Biochemist: The target is a DUF1149 family protein from Brochothrix: MQINRSEIKVETFNFSTPEKQFEKTTPTIETNIIELAPVGTDDNEMFKKGKICRLELSFDIQLEDFKVVGKISRMVQFVDYFEAVNEIDAAIVRELTEALLDYVQRMTYDVTEIAFDKPGYKLQFEANN

The starting minibinder is: NSSDLDDRFRILGTASYLLIPVLASRDEDGEVEKLSRFVPASISPEEIERIIAELEAEAAERQ

Folding the sequences together gives this model.
Amino acid sequence: MQINRSEIKVETFNFSTPEKQFEKTTPTIETNIIELAPVGTDDNEMFKKGKICRLELSFDIQLEDFKVVGKISRMVQFVDYFEAVNEIDAAIVRELTEALLDYVQRMTYDVTEIAFDKPGYKLQFEANN
Amino acid sequence: NSSDLDDRFRILGTASYLLIPVLASRDEDGEVEKLSRFVPASISPEEIERIIAELEAEAAERQ
Repeated sequence: MQINRSEIKVETFNFSTPEKQFEKTTPTIETNIIELAPVGTDDNEMFKKGKICRLELSFDIQLEDFKVVGKISRMVQFVDYFEAVNEIDAAIVRELTEALLDYVQRMTYDVTEIAFDKPGYKLQFEANN
Repeated sequence: NSSDLDDRFRILGTASYLLIPVLASRDEDGEVEKLSRFVPASISPEEIERIIAELEAEAAERQ
């Protein structure tokens, strides 16, 4: 499947530290595939080429020493795809998600390196079955 | 989340997925090894807890 991709946009990124320690929680990391359509009755040639979606990654990652919360997005078009967005192959959705997770990893590393004045925290999300 | 895309386009529907991570180790120098599972967001909280337990058990075996 051919997929056209826009630039990645960091919508929000919030970094905070506790007075003592946060309680460690299970991270919440959610990918949303949001199908779009033109407003009104206007024909749009772009929408005829395949479904256009906004891909959003929402994250809330709380560790003992810090918390990062945010949202990263990009526009995607699934060329010649017109079926339900929830029927897109999960492997494709995971691949698209990994590109956004790379931004979370890089931002977290850089911010924690600066904030703690030592090598940054390197978040990794290894896939397993 | 606000976006000028909402003013020019309407939303038809949303498919949601969770990445369920478990930290395999903690490292003060910032190196963190993780295990994760990618699942539809419609799974139950009980299934999420079970997945977390499975990943934590696997992570313990790697240590």

Structural biologist: All structures and outcomes here are a model's predictions, plausible but not confirmed by measurement.

Biochemist: What does the first trial, S36T in the binder, do?

Structural biologist: Predicted affinity decreases, so Ser36 stays. Threonine adds a methyl group in the binder's second strand, but neither version is placed reliably on the target, so contacts cannot explain the result.

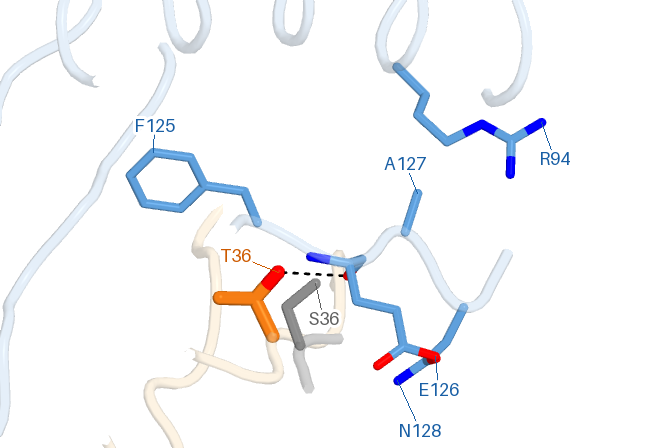
S36T near target Arg94 and Phe125 to Asn128, with the old side chain gray, the new one orange and target residues blue. The close-ups each come from a single predicted structure, whose polar contacts are dashed; the text goes by what most predictions agree on, which may be fewer bonds.

Biochemist: And L12R, in the first strand?

Structural biologist: It is less likely to bind, by the model, and is dropped. A hydrophobic side chain becomes a charged one, still without a dependable binding mode to interpret.

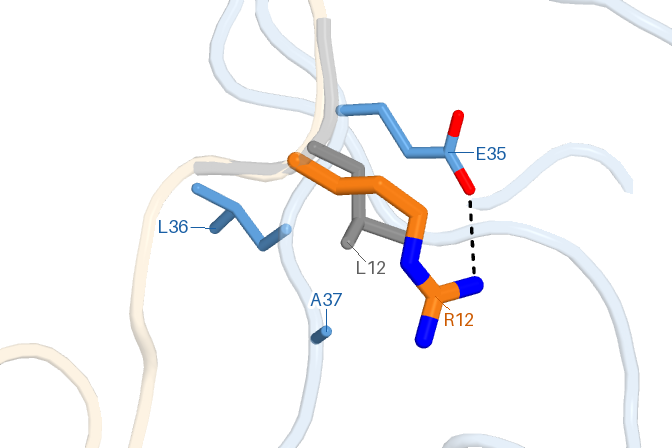
L12R beside target Glu35, Leu36 and Ala37.

Biochemist: What about A15F/E33V?

Structural biologist: This is expected to be a stronger binder and becomes the current lead. A defined complex now appears. Binder Phe15, in the first strand, rests against target Asn86 and makes a backbone hydrogen bond with Ile33. Binder Val33 removes a negative charge from the second strand and just grazes target Gln124. Both new residues suit strands, but neither can be credited alone.

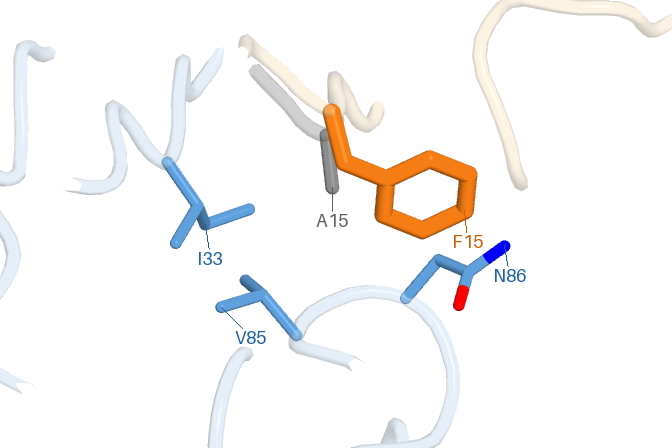
A15F with target Ile33, Val85 and Asn86.

Biochemist: How does F38S fare on that background?

Structural biologist: Predicted affinity decreases sharply, so Phe38 stays. Its ring, on the binder's second strand, lies against Val93, Arg94 and Thr97 of a target helix. With serine, the model can no longer place the binder reliably, probably because a small polar group cannot cover that surface.

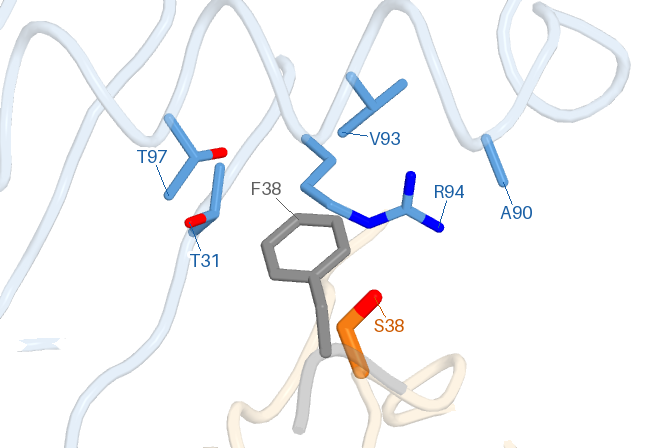
F38S facing target Val93, Arg94 and Thr97.

Biochemist: What happens with R8I/R26M?

Structural biologist: The design is expected to be a weaker binder and is set aside. Arg8, in a binder loop, has a salt bridge to target Asp43 and a backbone hydrogen bond to Val39, whereas isoleucine only brushes Val39. Binder Arg26 hydrogen-bonds to target Tyr121 and the Pro119 backbone, while methionine finds no lasting partner. Binder Leu23, Ser36 and Arg37 also lose contacts, and either substitution could be responsible.

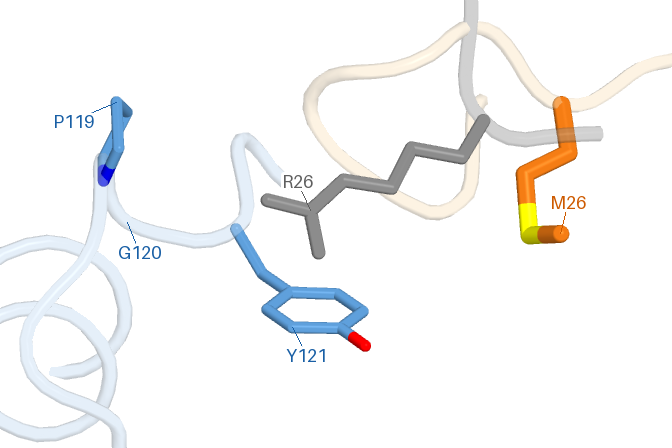
R26M near target Pro119, Gly120 and Tyr121.

Biochemist: And R8Q/F38M?

Structural biologist: By the model, it is far less likely to bind, and the current lead stands. No reliable complex remains. Glutamine lacks the charge that paired with target Asp43, and methionine offers the target helix no flat ring. The resemblance to F38S points toward binder position 38, though this trial does not isolate it.

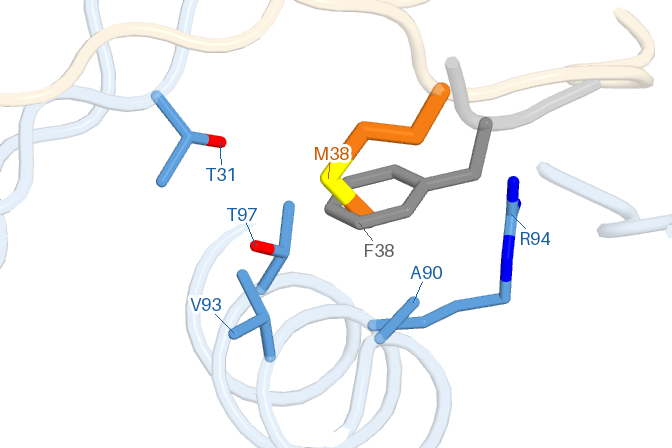
F38M facing target Val93, Arg94 and Thr97.

Biochemist: What does D6E/F9H do?

Structural biologist: Predicted affinity decreases, so neither is kept. Binder loop position 6 has no stable contact either way. Binder Phe9 sits against target Leu36 and Phe47; histidine keeps Phe47 and hydrogen-bonds to Asp43, but gives up Leu36. Binder Arg8, Ser36 and Arg37 lose hydrogen bonds too. This hydrophobic patch may prefer a nonpolar ring, although D6E could contribute.

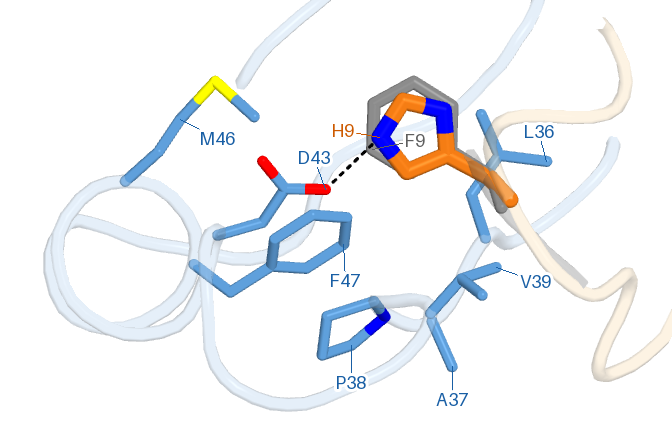
F9H among target Leu36, Asp43 and Phe47.

Biochemist: How about K34F?

Structural biologist: This is expected to be a much stronger binder and becomes the current lead. Lys34, in the binder's second strand, touched target Phe125. Phenylalanine contacts both Phe125 and Pro27, and its backbone hydrogen-bonds to target Gln124 and Glu126. Binder Val32 also gains backbone pairing with target Gln124, and binder Arg26 a salt bridge to target Asp65, while a few contacts elsewhere lapse. The ring plausibly fills a hydrophobic site and helps the strands pair.

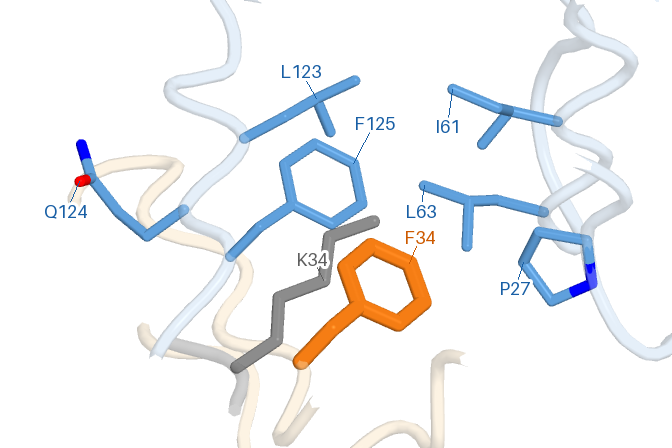
K34F with target Pro27, Leu63, Gln124 and Phe125.

Biochemist: With Phe34 in place, what does I11V do?

Structural biologist: Predicted affinity is essentially unchanged, and Ile11 stays. Both side chains reach target Ile34 from the first strand, so isoleucine's extra carbon seems dispensable.

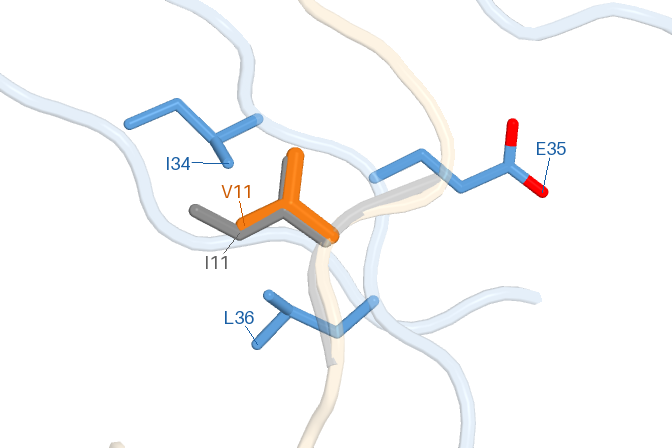
I11V beside target Ile34, Glu35 and Leu36.

Biochemist: And L5V?

Structural biologist: It is about as likely to bind, by the model, and is not adopted. Neither loop residue holds a target contact. The salt bridge from binder Arg8 to target Asp43 disappears, suggesting that it contributes little here.

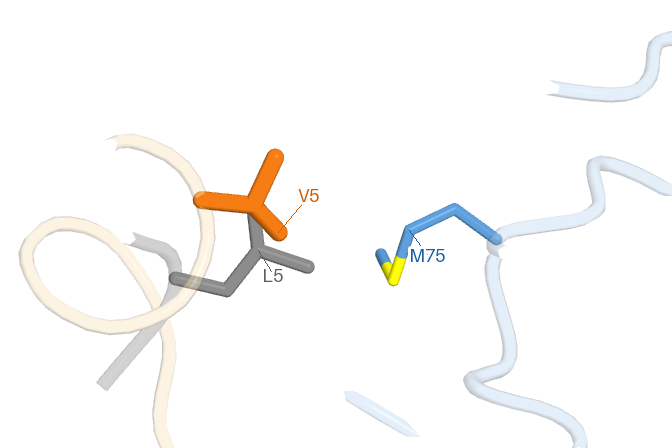
L5V with target Met75.

Biochemist: What comes of S36H?

Structural biologist: Expected binding stays level, so Ser36 remains. Histidine preserves the backbone pairing with target Glu126 and Asn128, hydrogen-bonds to Arg94 and lies against Phe125 to Ala127. However, binder Leu19 and Pro21 lose touch with target Phe125, which may offset those gains.

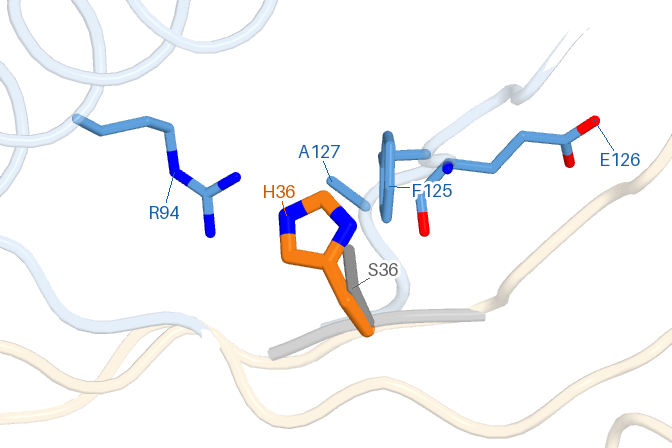
S36H near target Arg94, Phe125, Glu126 and Ala127.

Biochemist: What about V33R?

Structural biologist: Predicted affinity hardly moves, and Val33 is retained. In the current lead, valine touches target Gln124 and Glu126. Arginine instead forms a salt bridge with Glu126, while binder Glu58 loses its hydrogen bond to target Asn128. The new charge pair brings no apparent net gain.

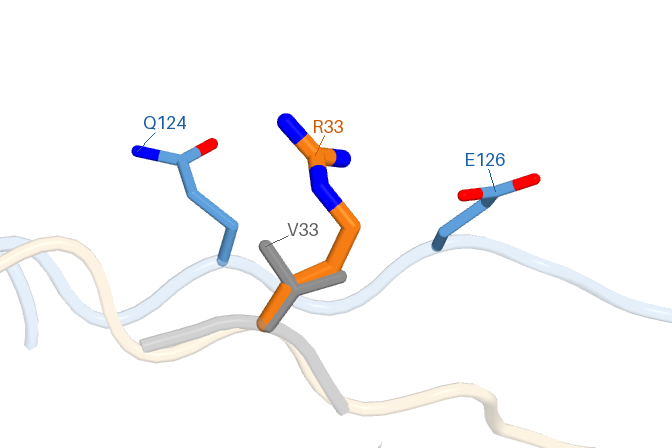
V33R with target Gln124 and Glu126.

Biochemist: How does Y17N/F34Y fare?

Structural biologist: It is expected to be a weaker binder and is discarded. Binder Tyr17 leans on target helix residues Ala90 and Val93; asparagine keeps only the backbone hydrogen bond to target Thr31. Binder Tyr34 reproduces the contacts of Phe34. Losing the ring at 17 is the likelier cause, though a cost from the new hydroxyl at 34 cannot be excluded.

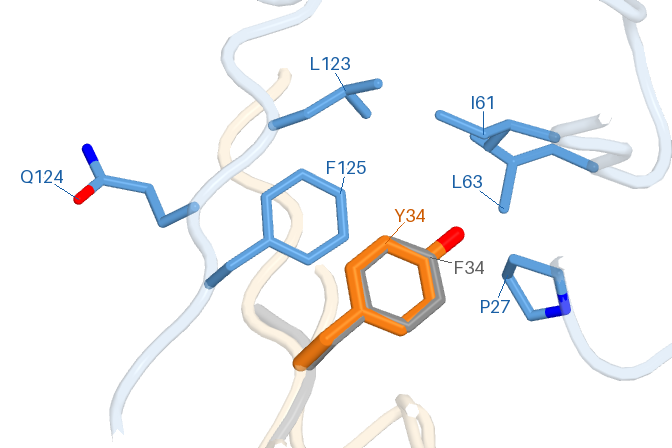
F34Y with target Pro27, Leu63, Gln124 and Phe125.

Biochemist: And F15I?

Structural biologist: The model expects similar affinity, and Phe15 stays. Isoleucine keeps the backbone bond to target Ile33 and contact with Asn86, but loses packing against Ile33 and Val85, while binder Tyr17 leaves target Ala90. An aromatic ring therefore seems optional at 15.

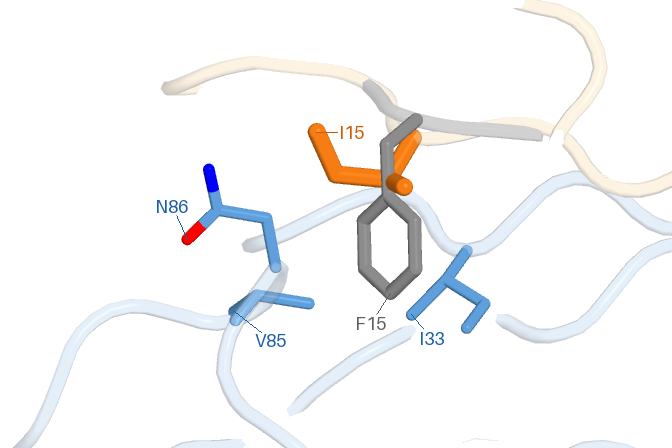
F15I with target Ile33, Val85 and Asn86.

Biochemist: What does L5Y do?

Structural biologist: Predicted affinity is much the same, so Leu5 remains. Tyrosine, like leucine, finds no persistent partner. Binder Arg8 loses its links to both target Val39 and Asp43, which suggests that neither is essential in the current lead.

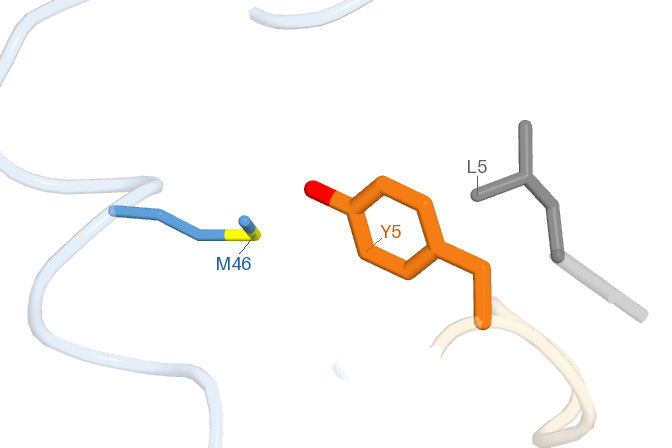
L5Y near target Met46, with the old binder overlaid on the new pose.

Biochemist: How about V33I?

Structural biologist: It is expected to bind about equally well and is not kept. The larger side chain still meets target Glu126 but no longer Gln124. Together with V33R, this suggests a tolerant position.

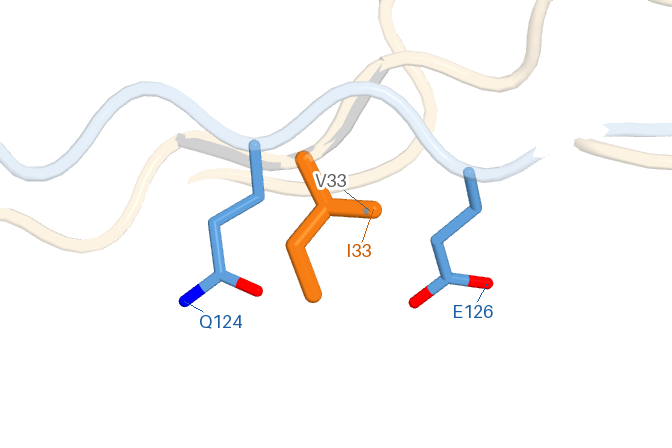
V33I with target Gln124 and Glu126.

Biochemist: And E58K, in the binder's helix?

Structural biologist: Predicted affinity holds steady, and Glu58 stays. Both residues hydrogen-bond to target Asn128, and lysine also rests against it. Asparagine is neutral and can donate or accept hydrogen bonds, which may explain why either charge works.

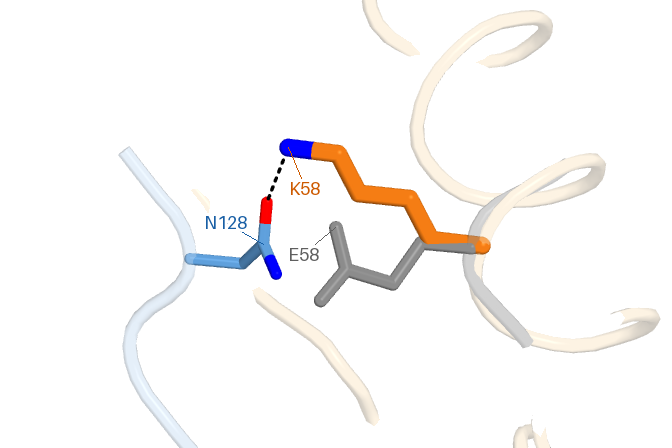
E58K beside target Asn128.

Biochemist: Which design comes out best overall?

Structural biologist: The one carrying A15F/E33V/K34F, expected to be a much stronger binder than the start: NSSDLDDRFRILGTFSYLLIPVLASRDEDGEVVFLSRFVPASISPEEIERIIAELEAEAAERQ

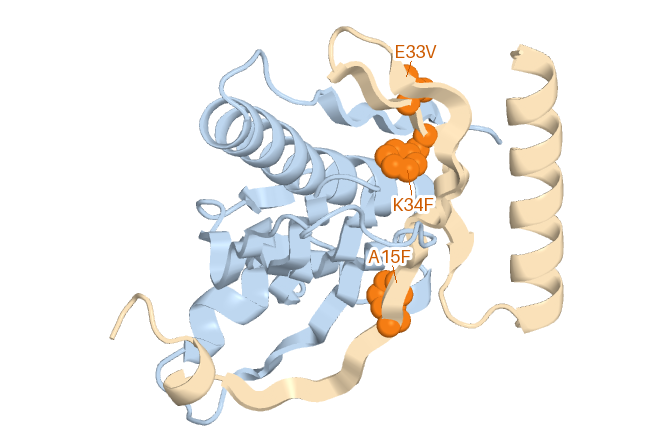
The final complex, with the target pale blue, the binder pale orange and the A15F/E33V/K34F side chains as orange spheres.

Biochemist: So what does this target want from a binder?

Structural biologist: The predictions favor two strands that pair with the target backbone, one along Ile29 to Ala37 and the other along Lys122 to Asn128, supported by aromatic side chains. The clearest cases are binder Phe34, against target Pro27 and Phe125, and binder Phe38, against target Val93, Arg94 and Thr97. Paired substitutions also suggest keeping binder Phe9 for target Leu36 and Phe47, binder Tyr17 for target Ala90 and Val93, and possibly binder Arg26.

Binder position 15 accepts phenylalanine or isoleucine, and 33 accepts valine, isoleucine or arginine, while 5, 11 and 58 tolerate the changes tried. The model argues against lysine at 34 and against trading the key rings for small or polar residues, and it shows no clear reward for an added salt bridge at 33 or hydrogen bond at 36.